Antibody substitutions against an HTH dtxR-type domain

The target was an HTH dtxR-type domain-containing protein from unclassified Lachnospiraceae.

Target sequence: MKKKKSVEDYLKTVYILSKNKDVHGADIARAIGVSRPTVCVSLKALEEEGYILMDDAREVHLTEKGLQIAEETYERHNTLC

Starting heavy and light variable domains, each numbered sequentially: VH: EVQLVESGGGLVQPKGSLKLSCAASGFLFTYHDMNWVRQAPGKGLEWVARINSKVYNYVTYYADSVKDRFTISRDDSQSMLYLQMNNLKTEDTAMYYCVRGGSAYWGQGTSVTVSS VL: DIQMTQSPASLSASVGETVTITCRASGNIDKNLAWFQQKQGKSPQLLVYNAEDLEDGVPSRFSGSGSGTQYSLKINSLQPEDFGSYYCQHTMSPPFTFGGGTKLEIK

Modelled complex:
């Protein structure tokens, strides 16, 4: 799986879920259809790159940087569908 | 260390107003959605209101029981959460808790009594 | 709006017993469910989030389960410190309604 597309899929997923609820790794794993350990590795990489922030409750929050990519990915997906 | 400290509760007459505050520390407040939850004496928990973080444009949500009477707001520069309560009713009598998104962190609560 | 029906409203059990508390949602909440413990005079404490994930520091004798509209909290080998009130809350979308609560009394 390409790094950029995987990054975009994760950030779009966080964006969609976060509109109405708090988001944890388990929510992302269910939405994307990958294992929790895989999600954990990906989220750590996204946090290191400054796209998300995680806290002690393992909640996932988009940063401004992450939000921009998530919104662009979401709009592109909806336009093609 | 995450801390949430509520203040501003007290005794107020029906149709009166009161503003609650919650001082937050120990985390990056601007990234967290915040909630108010209340509990009437001897009763269960009731979710009252939520305000999203800056990234989600501070969108607000309210329980039907308080809609149009209560206003949730925040000041990220001071790490403060607020609840403006207007047109208070006796059924608003409760302990009011400040709750960080994810609900792992709760303040100690501030007591509001609405009585003639 | 999704309503939560929690049962039983009260429960009396002995130390060492296993108890189960249930919550039913009026609509699918897709494991977006939290369980809380509240001891007399204290703030609620999160036990379980996302239906089955234990909050850090919560004893392993607590476990959550369920899917769709049906959820349970199980407490194995009850301890004296487990008495108090328990609440479920759906975390699917606003309004985030709570169940009516369960008062657990230890004999």
């Amino acid at each position: 799986m390409k790094k950029k597309k995987s990054v975009e899929d994760y950030l779009k997923t966080v964006y969609i879920l976060s509109k109405n609820k708090d988001v944890h790794g388990a929510d992302i794993a269910r939405a994307i259809g990958v294992s929790r350990p895989t999600v954990c590795v990906s989220l750590k990489a996204l946090e290191e790159e400054g796209y998300i922030l995680m806290d002690d409750a393992r909640e996932v929050h988009l940063t401004e940087k992450g939000l921009q990519i998530a919104e662009e990915t979401y709009e592109r997906h909806n336009t093609l569908c | 260390e995450v801390q949430l400290v509520e203040s501003g509760g007290g005794l107020v007459q029906p149709k009166g107003s009161l503003k609650l505050s919650c001082a937050a520390s120990g985390f990056l407040f601007t990234y967290h959605d915040m909630n108010w939850v209340r509990q009437a004496p001897g009763k269960g928990l009731e979710w009252v209101a939520r305000i999203n973080s800056k990234v989600y444009n501070y969108v607000t949500y309210y329980a039907d029981s308080v809609k149009d009477r209560f206003t949730i707001s925040r000041d990220d520069s001071q790490s403060m959460l607020y609840l403006q309560m207007n047109n208070l009713k006796t059924e608003d009598t409760a302990m009011y808790y400040c709750v960080r998104g994810g609900s792992a962190y709760w303040g100690q609560g501030t007591s509001v009594t609405v009585s003639s | 709006d999704i309503q939560m029906t929690q049962s039983p409203a009260s429960l009396s059990a002995s130390v060492g017993e296993t108890v189960t508390i249930t919550c039913r949602a009026s609509g699918n909440i897709d494991k977006n469910l939290a369980w809380f413990q509240q001891k007399q005079g204290k703030s609620p404490q999160l036990l379980v989030y996302n239906a089955e994930d234990l909050e850090d520091g919560v004893p392993s004798r607590f476990s959550g389960s369920g899917s769709g509209t049906q959820y349970s909290l199980k407490i194995n080998s009850l301890q004296p410190e487990d008495f108090g009130s328990y609440y479920c809350q759906h975390t699917m979308s606003p309004p985030f309604t709570f169940g009516g609560g369960t008062k657990l009394e230890i004999k």

Every structure and binding outcome here came from computation, and none was measured.

Design 1. We begin with heavy p.Tyr31Asn and light p.Glu52Pro. Tyr31 had packed against target Leu53 and Thr63, its backbone hydrogen-bonded to His61, while Glu52 had no steady contact. The predicted affinity trailed that of the parent, the best design so far. The complex could not be placed reliably, so losing the aromatic ring was only one possible cause.

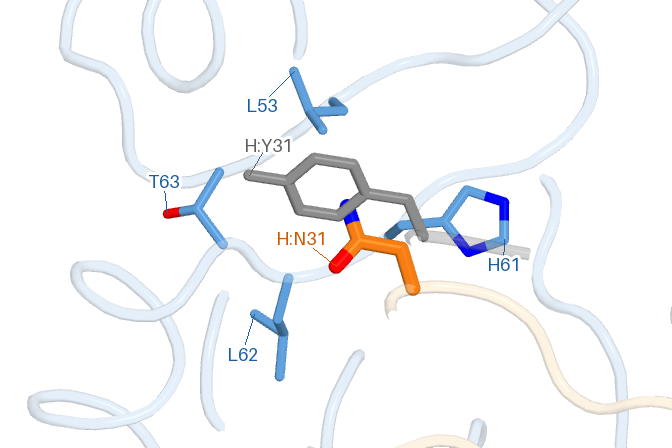
Heavy p.Tyr31Asn near target Leu53, His61 and Thr63, with the old side chain gray, the new one orange and target residues blue. Here and below, any dashes link polar atoms that lie close in one sampled model; the discussion ignores those that don't recur across predictions.

Design 2. Next came heavy p.Val55Arg, p.Gly101Glu and p.Tyr105Phe. Val55 had rested on target Leu67, Gly101 had grazed Asp22 and Glu59, and Tyr105 had brushed Asp56. The model expected binding to fall sharply. No dependable pose emerged, but charge beside a leucine, or another acid among acids, may have been costly.

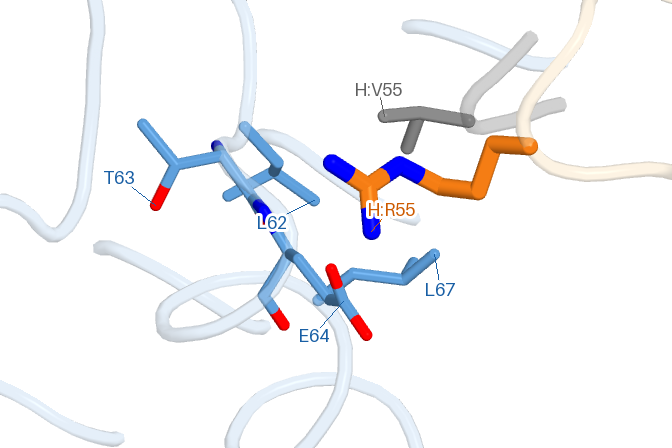
Heavy p.Val55Arg near target Leu62, Glu64 and Leu67.

Design 3. Heavy p.Tyr31His and p.Arg50Asn replaced the ring lying on target Leu53 and the arginine paired with target Asp22. The predicted effect was a large impairment. The binding geometry was uncertain, though a neutral asparagine could not have preserved the salt bridge.

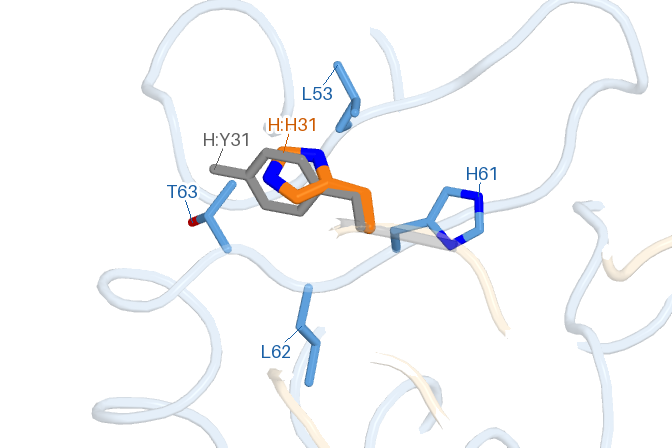
Heavy p.Tyr31His, laid onto the parent's pose, near target Leu53, His61 and Thr63.

Design 4. Heavy p.Leu28Trp and p.Val55Ala altered residues that packed against target Leu53 and Leu67, respectively. The computed affinity fell short of the parent's. One side chain grew and the other shrank, and without a trustworthy pose neither could be blamed. The starting antibody remained the parent.

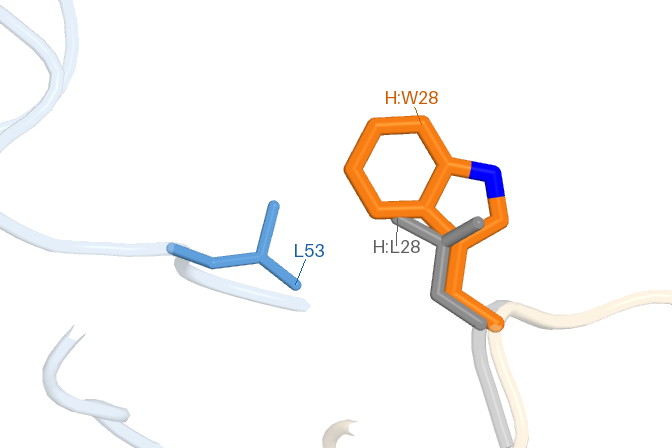
Heavy p.Leu28Trp, overlaid on the parent's pose, beside target Leu53.

Design 5. In the light chain, we had p.Asn32Asp and p.Met92Leu. Asn32 had packed against and hydrogen-bonded to target Lys21, while Met92 had only skimmed Asn20 and Lys21. The model expected binding to rise, and both substitutions were carried forward. Asp32 formed salt bridges with target Lys21 and Arg30, despite the like charge of nearby Asp27. Leu92 stayed peripheral, and heavy Asn52 gained a hydrogen bond to the target's Lys19 backbone. Charge pairing was the likeliest explanation, although Asp32 was not tested alone.

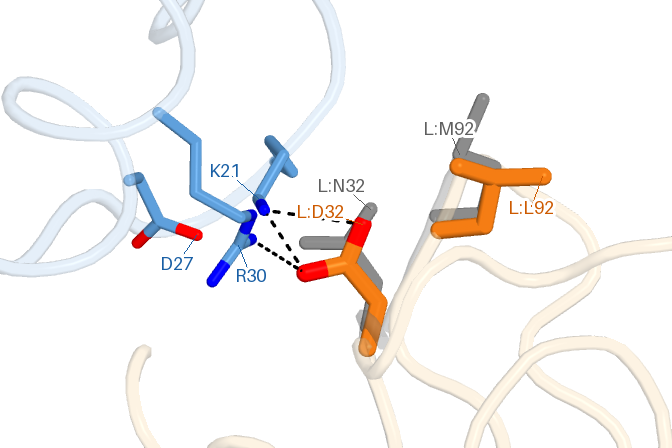
Light p.Asn32Asp and p.Met92Leu, with target Lys21, Asp27 and Arg30.

Design 6. Heavy p.His32Ile and p.Val55Pro replaced a histidine lying against target Asp55 and His61 and the valine on target Leu67. Severe impairment was the prediction. With no reliable pose, we could only infer that isoleucine suited that polar patch poorly, or that proline distorted CDR-H2.

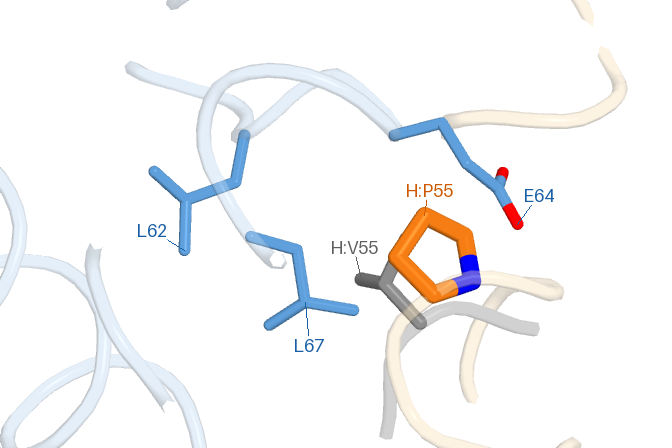
Heavy p.Val55Pro near target Leu62, Glu64 and Leu67.

Design 7. This combined heavy p.Tyr31Trp, p.Asp33Pro and p.Arg50Leu. Tyr31 had packed on target Leu53, His61 and Thr63. Asp33 had sat close to the like-charged target Asp22, with which Arg50 formed a salt bridge. The predicted affinity lagged far behind the parent's, and the pose was unresolved. Any relief from removing Asp33 may have been outweighed by losing Arg50 or reshaping CDR-H1.

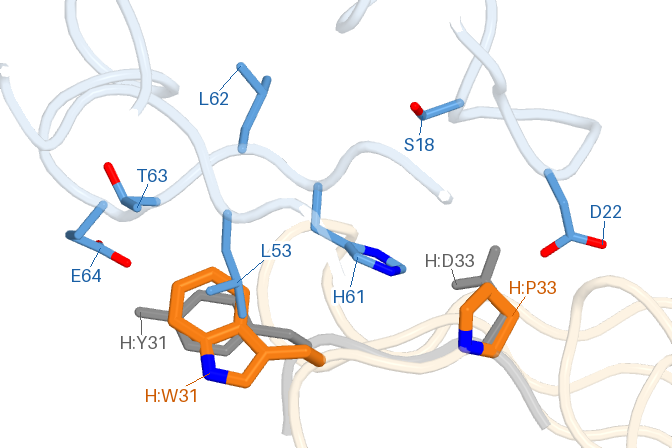
Heavy p.Tyr31Trp and p.Asp33Pro, with target Asp22, Leu53 and His61.

Design 8. Here heavy p.Tyr105Phe joined light p.Leu92Asp. Tyr105 now both packed against and hydrogen-bonded to target Asp56, whereas Leu92 lay at the fringe of Asn20 and Lys21. Binding was expected to fall. Phe105 kept the packing but lacked the hydroxyl for the hydrogen bond, and Asp92 gained no salt bridge. The missing hydroxyl plausibly contributed.

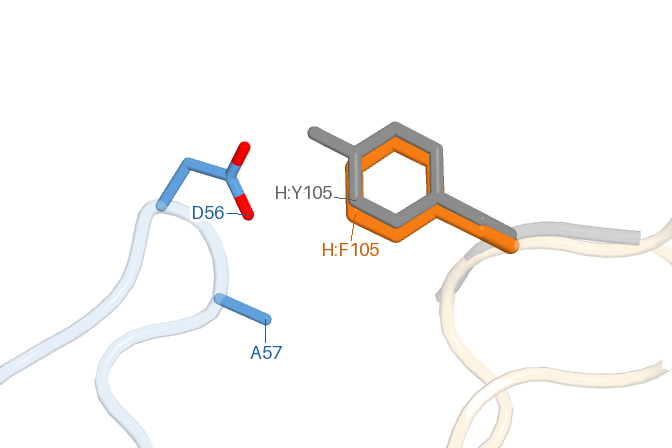
Heavy p.Tyr105Phe beside target Asp56 and Ala57.

Design 9. Heavy p.Tyr31Arg was paired with heavy p.Tyr105Phe, changing the tyrosines on the target's Leu53 patch and on its Asp56. The forecast was a large impairment. Arg31 kept the backbone hydrogen bond to target His61 and reached the Leu62 backbone, but lost the packing on Leu53, His61 and Thr63. Phe105 again lost its hydrogen bond. The steeper drop than in design 8 suggested that a flexible, charged side chain replaced the flat ring at 31 poorly.

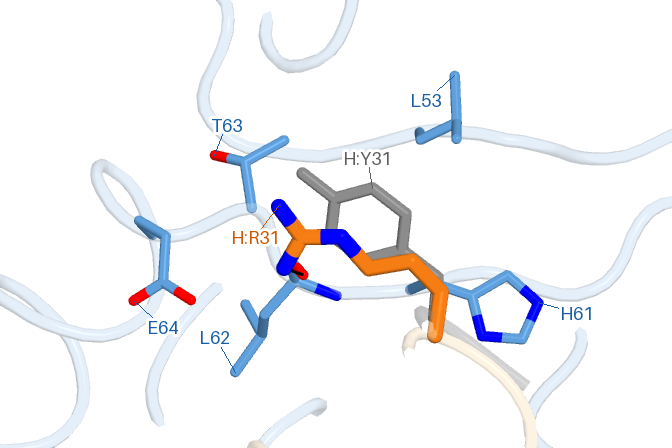
Heavy p.Tyr31Arg near target Leu53, His61, Leu62 and Thr63.

Design 10. Heavy p.Ser103Gly came with light p.Asp53Tyr. Ser103 had no lasting target contact, and Asp53 had formed a salt bridge with target Arg36. The predicted affinity exceeded the parent's, so this became the new parent. Tyr53 traded the bridge for packing on target Ala26 and Arg36. Light Asn50 gained hydrogen bonds to target His24 and Asp27, and the light Asp30 backbone gained one to Arg30. Gly103 made no steady contact but might have eased the CDR-H3 conformation, so the credit could not be assigned.

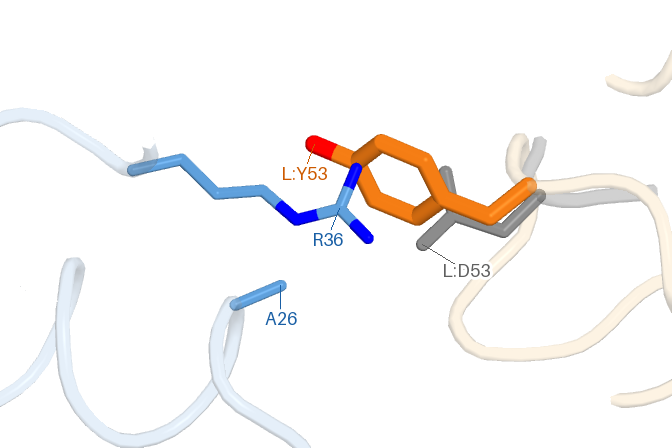
Light p.Asp53Tyr beside target Ala26 and Arg36.

Design 11. We then had heavy p.Val55Ile and the reversion light p.Tyr53Asp. Val55 had packed on target Leu62 and Leu67, and Tyr53 on Ala26 and Arg36. The model expected binding to drop steeply. Ile55 retained both leucines, but Asp53 only grazed Arg36. Heavy Tyr31 lost hold of target Thr63 and Glu64, and heavy His32 of target Asp55. Perhaps the extra bulk at heavy 55 displaced CDR-H1.

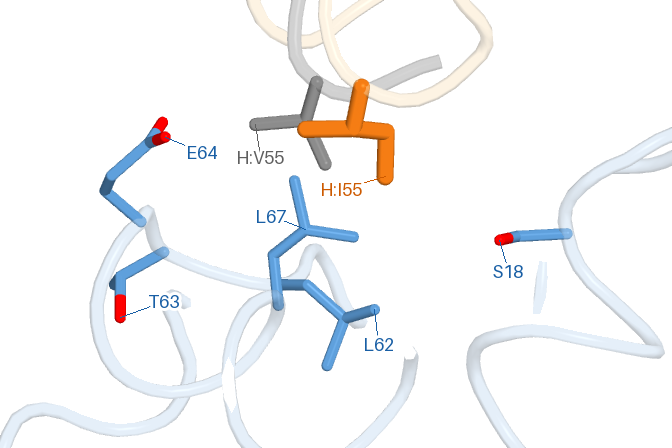
Heavy p.Val55Ile near target Leu62, Glu64 and Leu67.

Design 12. Heavy p.Asp33Ser was combined with light p.Tyr53Asp and p.Glu55Asp. Asp33 had faced the negative charge of target Asp22, Tyr53 had lain on Ala26 and Arg36, and Glu55 had brushed Ala57. The prediction was an improvement, and all three passed into the parent. Ser33 hydrogen-bonded to target Asp22, and light Asp53 regained its bridge to Arg36. Light Asp55 had no steady partner, and light Asn50 lost its hydrogen bonds. Turning repulsion into a hydrogen bond probably helped, though that change was not isolated. The reversion alone now seemed unlikely to explain design 11.

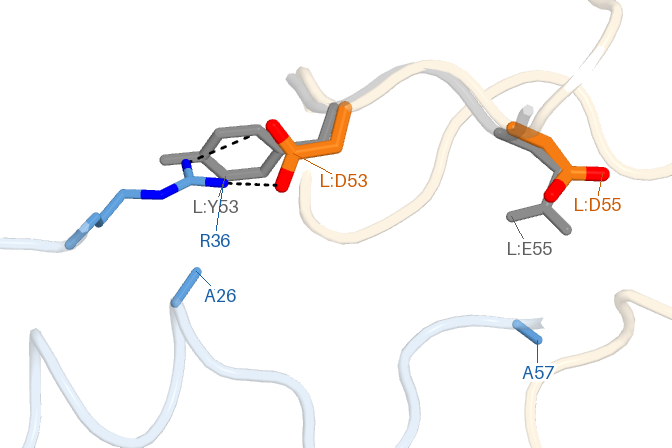
Light p.Tyr53Asp and p.Glu55Asp, with target Ala26, Arg36 and Ala57.

Design 13. Next were heavy p.Tyr56Leu and light p.Asp53Gln. Tyr56 had packed on target Tyr15, Ser18 and Leu62 and hydrogen-bonded to Ser18, while Asp53 had paired with Arg36. The computed affinity roughly equaled that of the parent, which was retained. Leu56 still packed on target Tyr15 and Ser18, and Gln53 made only glancing contact with Arg36. Apparently neither the hydrogen bond nor the salt bridge was essential.

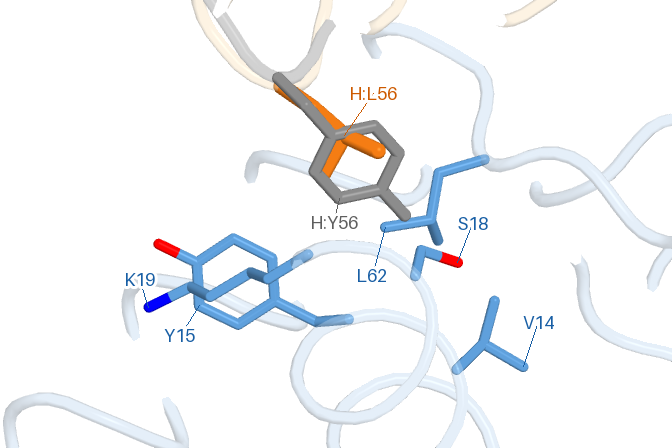
Heavy p.Tyr56Leu near target Tyr15, Ser18 and Leu62.

Design 14. This introduced heavy p.Ser33Gln, p.Val55Pro and p.Gly102Gln. Ser33 had hydrogen-bonded to target Asp22, Val55 had rested on Leu67, and the Gly102 backbone had bonded to Asp22 and Glu59. Binding was predicted to fall substantially. Gln33 lost Asp22, Pro55 scarcely reached Leu67, and Gln102 met target Asn20, Lys21 and Asp22 but gave up Glu59. Heavy Arg50 lost its salt bridge, and heavy Asn52 and Tyr61 released the target's Lys19 backbone. The larger side chains probably crowded the site around Asp22.

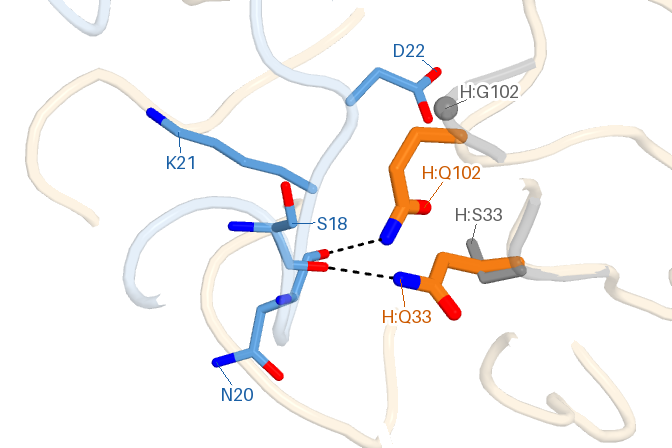
Heavy p.Gly102Gln and p.Ser33Gln near target Ser18, Asn20, Lys21 and Asp22, with the old binder laid onto the new pose.

Design 15. Heavy p.His32Arg and p.Gly102Asn accompanied light p.Lys31Tyr. His32 had packed on target Asp55 and His61, Gly102 had bonded to Asp22 and Glu59, and Lys31 had skimmed Arg30. A large impairment was predicted. Yet heavy Arg32 formed salt bridges with target Asp55 and Glu59, and light Tyr31 packed on Arg30. Against that, heavy Asn102 lost the backbone bond to Glu59, and light Asp32 its bridge to Arg30. The added contacts may not have repaid the cost of fitting a side chain at 102.

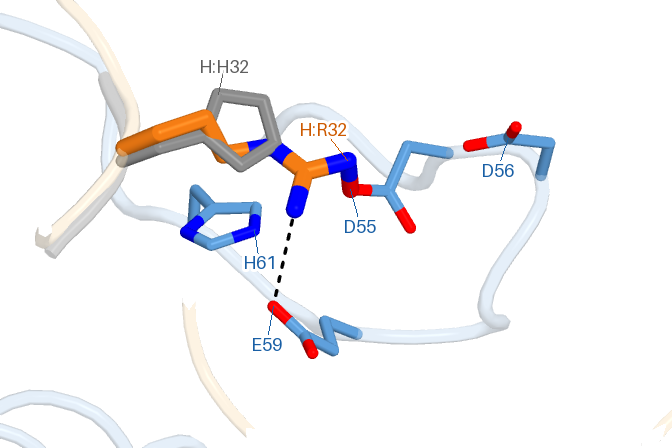
Heavy p.His32Arg near target Asp55, Asp56, Glu59 and His61.

Design 16. Heavy p.Arg100Phe was paired with light p.Asn50Lys. Arg100 had formed salt bridges with target Asp55 and Asp56, and Asn50 had packed on His24. The modelled affinity was far below the parent's. Phe100 found no steady partner, and heavy Tyr105 lost target Asp56. Lys50 bridged to target Asp27 but approached the like-charged Lys21. Leaving the acidic pair without its arginine was a likely cause, though the lysine may have contributed.

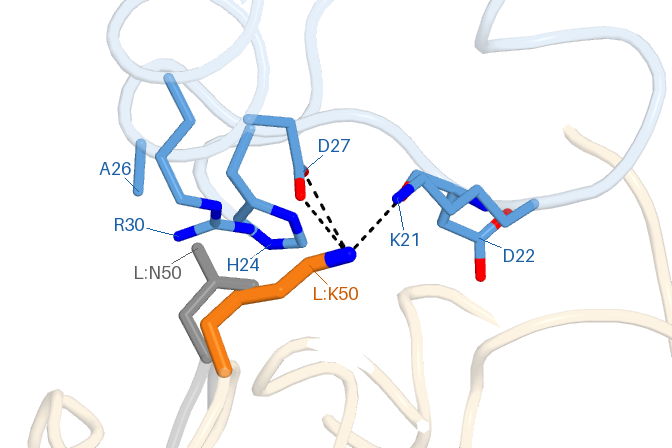
Light p.Asn50Lys near target Lys21, Asp22, His24 and Asp27.

Design 17. Here we had heavy p.Tyr56Phe and light p.Tyr49Trp. Tyr56 had lain on target Tyr15, Ser18 and Leu62, hydrogen-bonding to Ser18, and Tyr49 had packed on His24. The model expected binding to hold, and the parent stayed. Phe56 lost the hydrogen bond but extended its packing to target Lys19, while Trp49 also reached Arg58. As in design 13, nonpolar packing seemed sufficient at heavy 56.

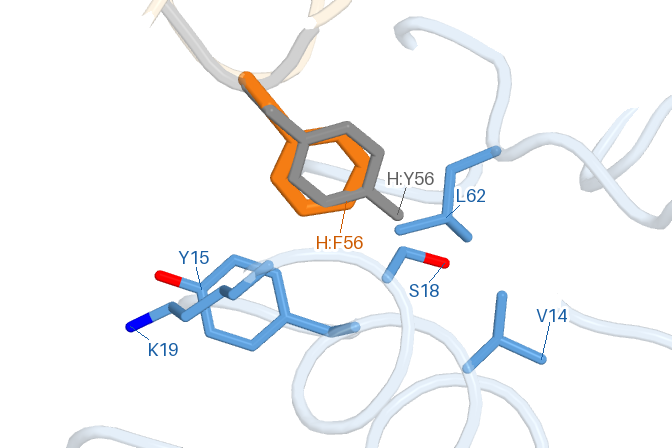
Heavy p.Tyr56Phe near target Tyr15, Ser18, Lys19 and Leu62.

The best overall was design 12, with a confidently modelled interface and predicted binding far better than the starting antibody's. It carried heavy p.Asp33Ser and p.Ser103Gly, with light p.Asn32Asp, p.Glu55Asp and p.Met92Leu.

Final sequences: VH: EVQLVESGGGLVQPKGSLKLSCAASGFLFTYHSMNWVRQAPGKGLEWVARINSKVYNYVTYYADSVKDRFTISRDDSQSMLYLQMNNLKTEDTAMYYCVRGGGAYWGQGTSVTVSS VL: DIQMTQSPASLSASVGETVTITCRASGNIDKDLAWFQQKQGKSPQLLVYNAEDLDDGVPSRFSGSGSGTQYSLKINSLQPEDFGSYYCQHTLSPPFTFGGGTKLEIK

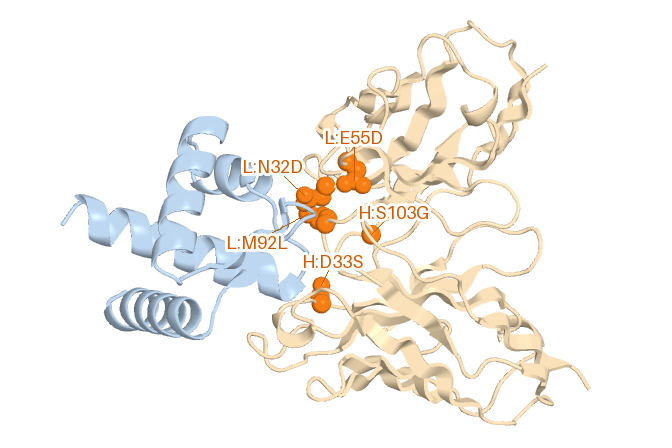
The whole final complex, with the target pale blue, the binder pale orange and side chains that differ from the start as orange spheres.

So what did this target want? Because substitutions came in groups, the answer remained an inference. The predictions favored complementary charge: heavy Arg50 at target Asp22, heavy Arg100 at target Asp55 and Asp56, and light Asp32 between target Lys21 and Arg30. Around target Asp22, they also favored a small, neutral hydrogen-bond donor at heavy 33 and glycine at heavy 102. They preferred heavy Tyr31 on target Leu53 and His61, heavy His32 on target Asp55 and His61, heavy Val55 on target Leu67, and heavy Tyr105 with its hydroxyl on target Asp56. There was more latitude at heavy 56, where tyrosine, phenylalanine or leucine served, and at light 49 and 53.

The predictions argued against removing either arginine, crowding target Asp22 or facing it with an acid, and replacing heavy Tyr31 or Val55, even with similar residues. New contacts were a poor bargain when established ones were lost alongside them.